Researcher: The target is a DUF2087 domain-containing protein from Shouchella: MKIGQLEKENIIRHFIGKDGRLKTIPAKFKKKLILLEHMLTGLEENIVYEEREINAHIQSFHDDFATIRRAWVETGFMERKEGRYTLVSPAKRPAFFNETN

The starting antibody Fv is: VH: QVQLQQSGPRLVRPSQTLSLTCAISGDSVSNSGSIWSWIRQSPSRGLEWLGRTFYHYVWINDYAVSVKSRITVNPDTSRNQFTLQLNSVTPEDTALYYCARSMKTEKRARNHVFEYWGQGTLVTVSS VL: QSALTQPASVSGSPGQSITISCTGTSSKIGGGRSVNWYQQHPDKAPKVLLYENSKRASGVSSRFSGSKSGNTASLTISGLQAEDQADYHCSSRFAVRELVFGGGTKLTVL

Co-folded model of the target and the binder:
């Protein structure tokens, strides 16, 4: 069951404006995860990022970079070690990324 | 085989908008595996990446900081092309302009490898 | 100045090996960032030679090899031939969502 791609597209189009920016942070956890994943676009798995680089990346989507950056670490999209950040590959993310609709 | 064909005016007056078009054959501008960029070249600054557009659930644009306030890159799915608009040009925008394609892959390292380039359009900004 | 520094020119004789450097900061080519290399003959668009530091694009001779150590990437051309006379450009990520090219190196084959 791969309903997620069409559903993701509909949710992203609802929350992301024409300028590519997040209008509001979704309240519901499933929608929030979809938008958090979307905002990873442009990050690469084998790069170690400085915090200021991650902040600048998030600011292209949303002004509250600290909230988004913290959410990425808490949900397992990113790892933080010694003030530096790496993207977690999809295969290594917590199982709730594979939950049903 | 992917081919990129450029068109647009070769002379633009200062303060006007530079507009170029890149027509695509052998691929679709909306192909989620492809990334569409504009790059320019001048003797004084060499190659400069200007910006890109690509489809990933929605259209995403990224622009170089040096031109971000003046640039727009738009896809045109009906004509299978993408465009560059650069506002408020000065003689410093005189350059050879290229469109280019890179691939978005699961490895991700290739999403900035420009495998296909247009033929180039020399644009002179002068009164 | 350019975020990636290349020598303005290098020269060599047929049959020799030459190396072109591309140097940046740790935030530009260190920390896992890949460097790509492009060859550009006069009046032509650039053509990708190497990607991911050392992988050859389709149809590129094994005379072209690449490496990266720390903040410096290197393109080595062995067995120089007349047709290798061209401009060579490195590129990498400048910021998360930006790309940057080096200033370019003109190779002259004497």
């Amino acid at each position: 069951m791969k309903i997620g791609q069409l559903e993701k597209e509909n949710i992203i189009r609802h929350f992301i404006g024409k300028d590519g920016r997040l209008k509001t942070i979704p309240a519901k956890f499933k929608k929030k995860l979809i938008l958090l994943e979307h905002m990873l676009t442009g990050l690469e798995e084998n790069i170690v990022y400085e915090e200021r680089e991650i902040n600048a990346h998030i600011q292209s989507f949303h002004d509250d970079f600290a909230t988004i950056r913290r959410a990425w670490v808490e949900t397992g999209f990113m790892e933080r070690k010694e003030g530096r950040y790496t993207l977690v590959s999809p295969a290594k993310r917590p199982a709730f990324f594979n939950e049903t609709n | 085989q992917v081919q990129l064909q450029q068109s647009g005016p070769r002379l633009v007056r200062p303060s006007q908008t530079l507009s170029l078009t890149c027509a695509i054959s052998g691929d679709s501008v909306s192909n989620s595996g492809s990334i569409w960029s504009w790059i320019r070249q001048s003797p004084s600054r060499g190659l400069e990446w200007l910006g890109r557009t690509f489809y990933h659930y929605v259209w995403i644009n990224d622009y170089a900081v040096s031109v971000k306030s003046r640039i727009t890159v738009n896809p045109d799915t009906s004509r299978n092309q993408f465009t560059l608009q650069l506002n408020s040009v000065t003689p410093e925008d005189t350059a050879l302009y290229y469109c280019a394609r890179s691939m978005k892959t699961e490895k991700r390292a290739r999403n900035h490898v420009f495998e296909y380039w247009g033929q180039g359009t020399l644009v002179t900004v002068s009164s | 100045q350019s975020a990636l520094t290349q020598p303005a020119s290098v020269s060599g004789s047929p049959g020799q090996s030459i190396t072109i450097s591309c140097t940046g900061t740790s935030s530009k080519i260190g920390g896992g960032r890949s460097v790509n290399w492009y060859q550009q003959h006069p009046d032509k668009a650039p053509k990708v030679l190497l990607y991911e530091n050392s992988k050859r694009a389709s149809g590129v001779s094994s005379r072209f090899s690449g490496s990266k150590s720390g903040n410096t990437a290197s393109l080595t051309i062995s067995g120089l031939q007349a047709e290798d006379q061209a401009d060579y450009h490195c590129s990498s990520r400048f910021a998360v969502r930006e790309l940057v090219f080096g200033g370019g190196t003109k190779l002259t084959v004497l």

Where do they meet?

Modeller: The heavy chain (HC) covers target Thr41 and a helix bearing Glu9, Ile12 and Arg13. The light chain (LC) lies along the target's 41–50 loop and the following helix. Numbering is sequential along each chain, and residues without HC or LC are the target's. All structures and effects on binding here are computed, not measured.

Researcher: Do LC G31F and G32T reduce affinity?

Modeller: Yes, predicted affinity decreases. Both CDR-L1 glycines graze Asn46 and Ile47, and the mutant cannot be placed reliably. Space there may be tight.

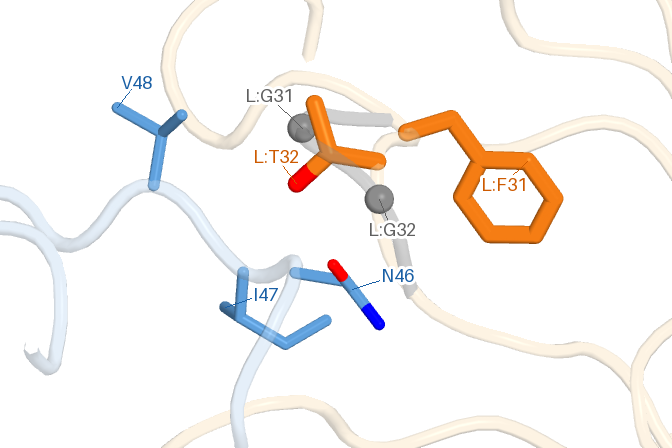
LC G31F and G32T near Asn46, Ile47 and Val48, with old side chains gray, new ones orange and target residues blue. Dashes in these pictures mark polar contacts in a single prediction; the text follows the consensus of the predictions, so the two can differ.

Researcher: Would swapping the current lead for the LC R33K, R97I mutant improve our hit?

Modeller: No, a large setback is predicted. LC Arg33 forms a salt bridge with Glu53, and LC Arg97 hydrogen-bonds to the Thr41 backbone. The new pose is uncertain, but lysine has less reach, and isoleucine's side chain cannot hydrogen-bond.

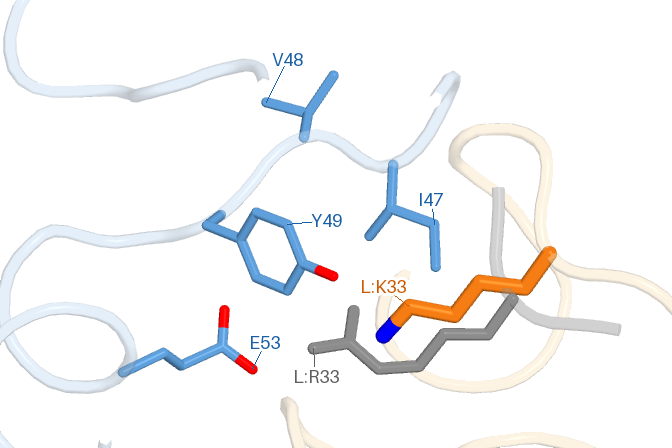
LC R33K beside Ile47, Tyr49 and Glu53.

Researcher: Is the LC G31L, G32L mutant a stronger binder?

Modeller: No, it is modelled as far weaker, with no dependable pose. Two leucines may crowd the loop around Asn46 or strain a backbone shape that glycine allows.

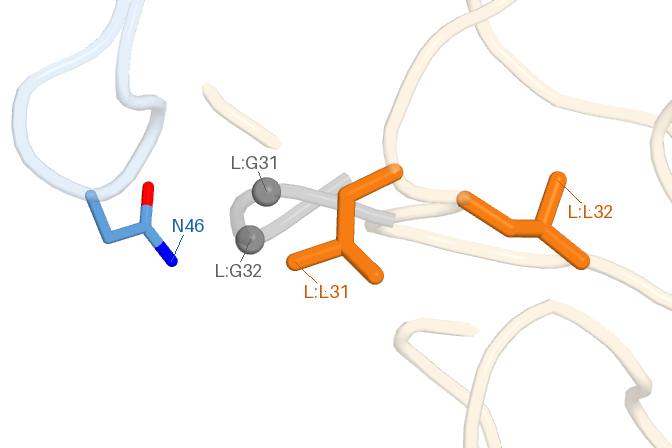
LC G31L and G32L near Asn46, overlaid on the earlier pose.

Researcher: Are LC R33E and R93Y expected to increase affinity?

Modeller: No, a decrease is expected. These arginines pair with Glu53 and Glu44, respectively. The mutant's placement is unclear, but both positive charges are gone, and LC Glu33 could repel Glu53.

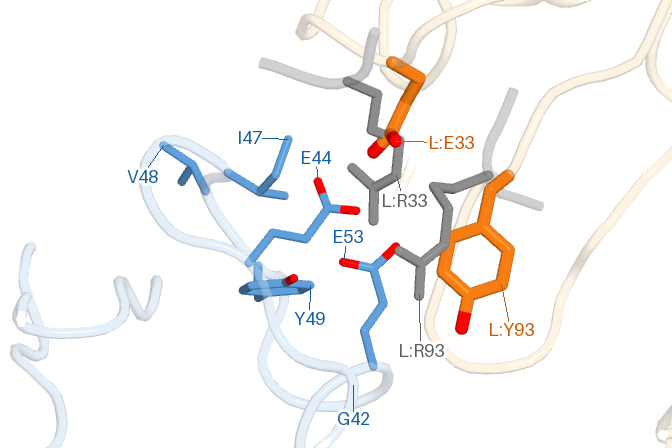
LC R33E and R93Y with Glu44, Ile47 and Glu53.

Researcher: Is binding lower or higher after HC Y57D and LC R97Y?

Modeller: Much lower, by prediction. HC Tyr57 rests against Lys8, Glu9 and Ile12, where aspartate would offer less surface and a charge like Glu9's. LC Arg97's bond to Thr41 is also at risk. Without a trustworthy pose, both explanations are tentative.

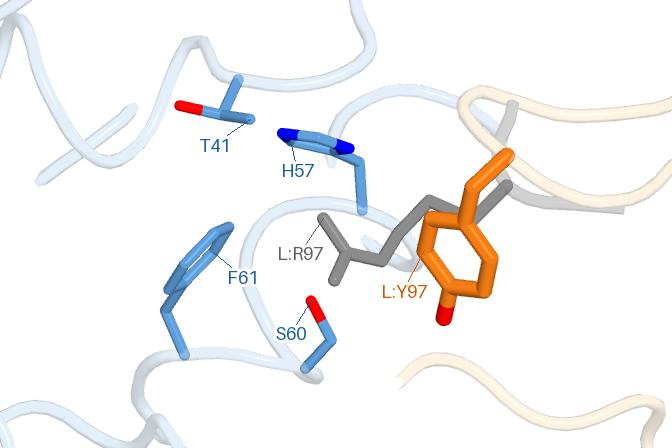
LC R97Y near Thr41, His57 and Ser60, overlaid on the earlier pose.

Researcher: Do HC H56K and K107Y reduce affinity?

Modeller: No, predicted affinity rises sharply, making this the current lead. In CDR-H3, HC Lys107 has no lasting contact, whereas tyrosine nestles against Leu40, Leu87 and Pro90 and forms a backbone-to-backbone hydrogen bond with Glu45. Its ring plausibly suits that nonpolar patch. HC Lys56 adds a hydrogen bond to Thr41, and HC Tyr57 gains bonds to Gln5 and Arg13, so either mutation could contribute.

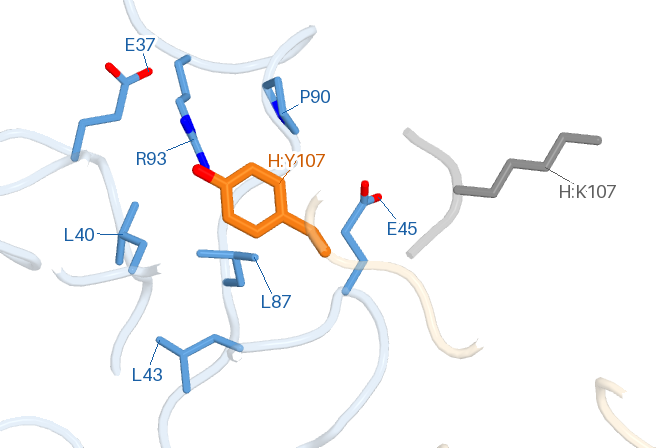
HC K107Y among Leu40, Glu45, Leu87 and Pro90, with the old binder overlaid on the new pose.

Researcher: Would adopting LC G31N and A95G improve our hit?

Modeller: Yes, an improvement is predicted, and both carry forward. LC Asn31 keeps glycine's backbone bond with Val48 and adds packing there, so this position can accept a side chain. LC Gly95, like the alanine, only skims the target. Elsewhere, HC Arg108 gains a salt bridge with Glu45, while LC Arg97 leaves Ser60.

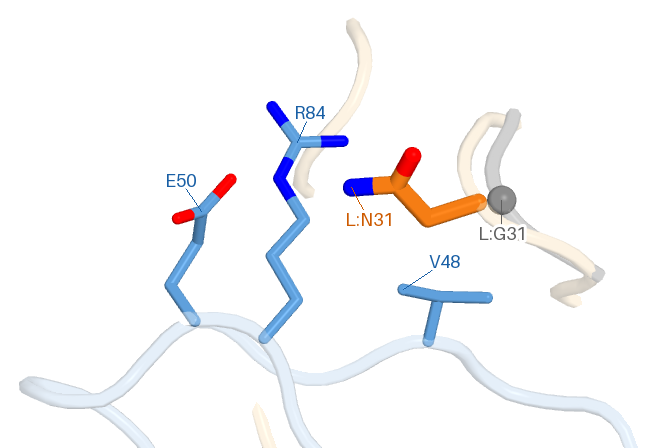
LC G31N beside Val48, Glu50 and Arg84.

Researcher: Is the HC Y57I, LC N31I mutant stronger than the current lead?

Modeller: No, it is predicted to be far weaker. HC Ile57 still meets the helix but lacks tyrosine's hydrogen bond to Gln5, and LC Ile31 loses the Val48 backbone bond. HC bonds to Glu9 and Thr41 also disappear. Branched, nonpolar side chains may fit poorly at one or both positions.

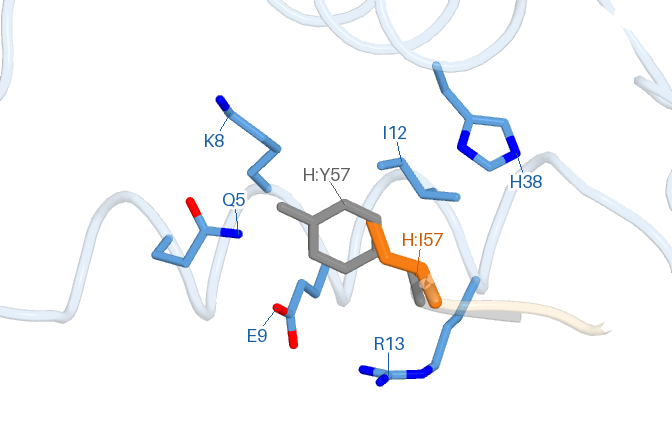
HC Y57I against Gln5, Glu9, Ile12 and Arg13.

Researcher: Should HC K56H with LC I29L increase affinity?

Modeller: No, little change is expected, so the current lead stays. HC His56 touches Thr41 without lysine's hydrogen bond, suggesting that bond is dispensable. Neither residue at LC 29 holds a contact, though LC Asn31 gains a bond to Arg84.

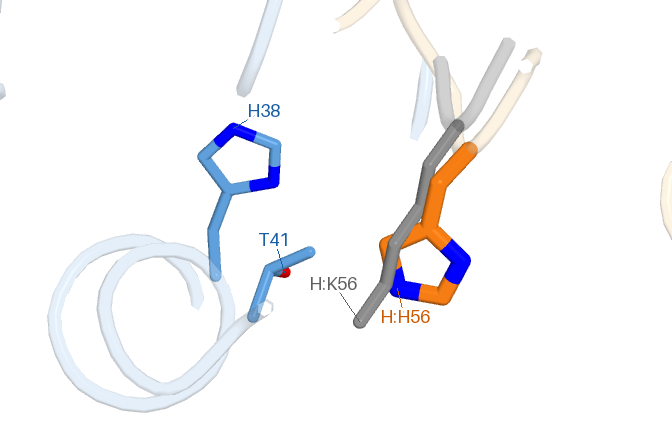
HC K56H near His38 and Thr41.

Researcher: Is binding lower or higher after HC Y107R and LC S27K?

Modeller: Lower, as modelled. The arginine keeps neither tyrosine's packing nor its Glu45 backbone bond, and HC Arg108 loses its salt bridge. LC 27 stays off the target, so HC 107 seems the likelier cause.

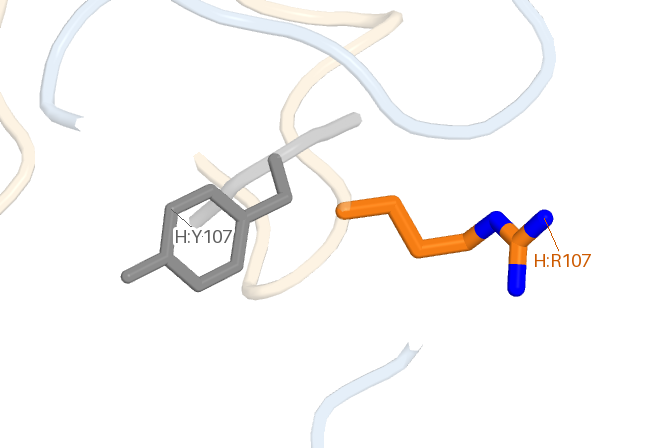
HC Y107R, with the old binder overlaid on the new pose.

Researcher: Do HC Y107G and LC R93I reduce affinity?

Modeller: No, predicted affinity seems steady, and the current lead stays. Yet HC Tyr107's contacts vanish, along with LC Arg93's salt bridge to Glu44. The contacts don't explain this result.

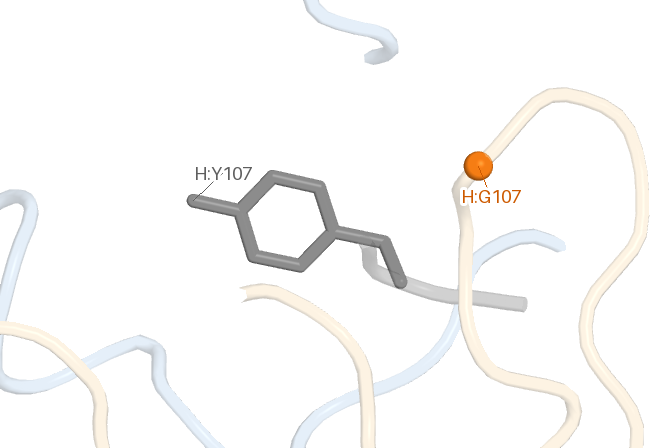
HC Y107G, with the earlier binder superposed on the new pose.

Researcher: Would switching to HC K56H and K104F improve our hit?

Modeller: Yes, predicted binding improves, and this becomes the current lead. HC Phe104 brushes Thr41, where the lysine has no stable contact, while HC His56 again packs there without a hydrogen bond. HC His112 gains a bond to Glu44, and HC Arg108 loses its bridge to Glu45. The earlier neutral mutant containing HC K56H points toward the phenylalanine, perhaps acting indirectly, but nothing isolates it.

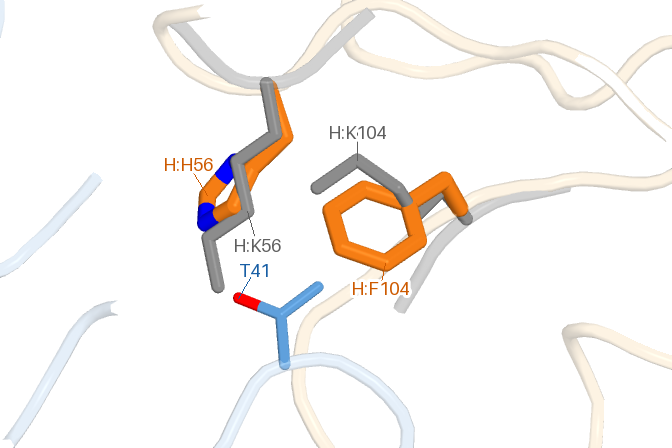
HC K56H and K104F around Thr41.

Researcher: Is the HC I60L, Y107K mutant a stronger binder?

Modeller: No, weaker by prediction. HC Leu60 meets Thr41 as isoleucine does, but HC Lys107 merely grazes Glu45. Losing tyrosine's packing and its hydrogen bonds to Glu45 and Arg93 may be the cost.

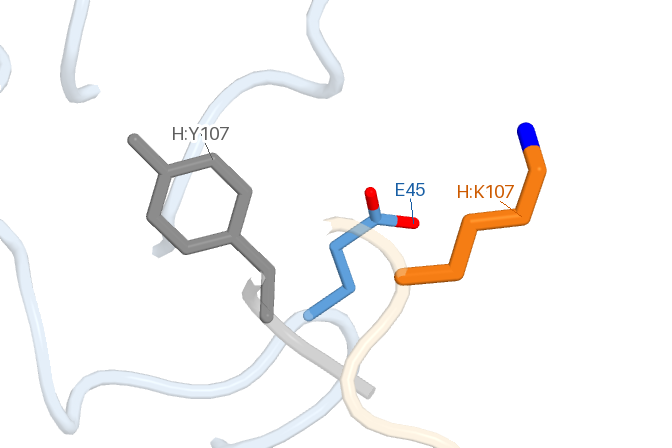
HC Y107K near Glu45, with the old binder overlaid on the new pose.

Researcher: Are HC F104Y and Y107A expected to increase affinity?

Modeller: No, a decrease is expected. Either ring at HC 104 only brushes Thr41. HC Ala107 seems too short to reach the nonpolar patch, and the bond from HC His112 to Glu44 also goes.

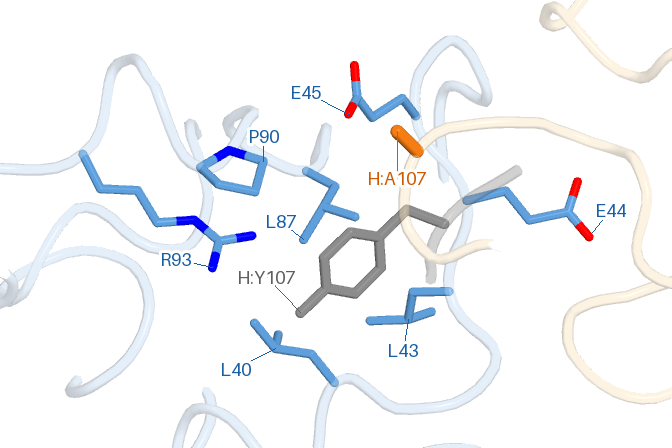
HC Y107A with Leu40, Glu45, Leu87 and Pro90.

Researcher: Is binding lower or higher after HC F104Y and Y107G?

Modeller: Computed binding is lower. HC Gly107 keeps the Glu45 backbone bond but loses the ring's packing. However, glycine here is tolerated alongside LC R93I, so HC Tyr104, still just skimming Thr41, may share the blame.

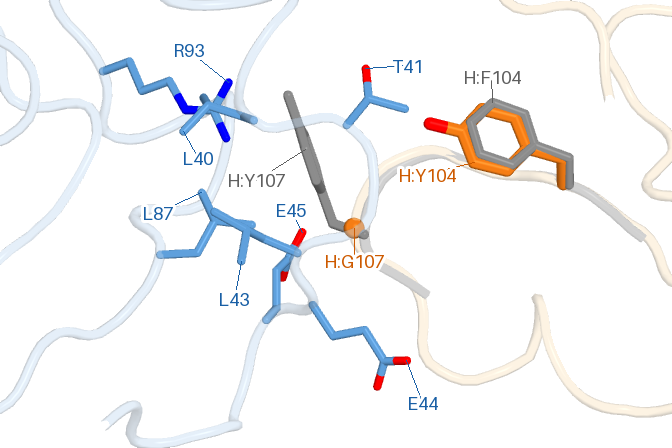
HC F104Y and Y107G near Leu40, Thr41 and Glu45.

Researcher: Which design is best overall?

Modeller: The one carrying HC K104F and K107Y with LC G31N and A95G, and histidine restored at HC 56. It has a confidently modelled interface and is predicted to bind far better than the start: VH: QVQLQQSGPRLVRPSQTLSLTCAISGDSVSNSGSIWSWIRQSPSRGLEWLGRTFYHYVWINDYAVSVKSRITVNPDTSRNQFTLQLNSVTPEDTALYYCARSMFTEYRARNHVFEYWGQGTLVTVSS VL: QSALTQPASVSGSPGQSITISCTGTSSKIGNGRSVNWYQQHPDKAPKVLLYENSKRASGVSSRFSGSKSGNTASLTISGLQAEDQADYHCSSRFGVRELVFGGGTKLTVL

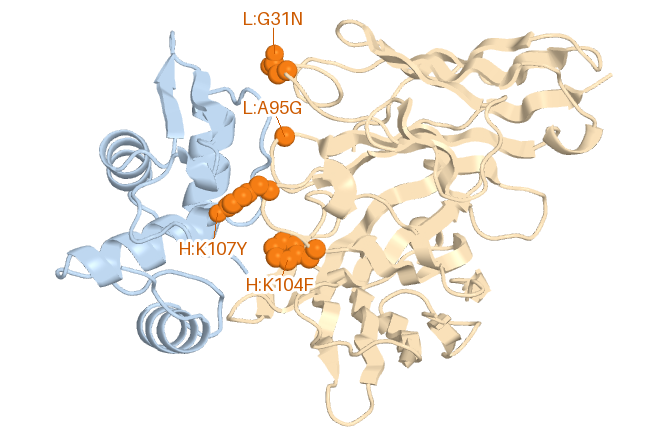
The final complex, target pale blue and binder pale orange, with side chains that differ from the start as orange spheres.

Researcher: What does this target want from a binder?

Modeller: The predictions favor tyrosines at HC 55 and 57 against the Glu9 helix, with HC Phe54, His56 and Ile60 around Thr41. They generally prefer HC Tyr107 on the Leu40, Leu87 and Pro90 patch, accompanied by HC Phe104. They also favor small, polar LC Asn31 beside Val48, nonpolar LC Val96 against Leu43 and Tyr49, and arginines at LC 33, 93 and 97 facing Glu53, Glu44 and His57.

They argue against bulky nonpolar residues at LC 31 and 32, and against replacing HC Tyr57, LC Arg33 or LC Arg97. Because the mutations come in pairs, each preference is an inference, and one mutant loses both HC Tyr107 and LC Arg93 at no clear predicted cost.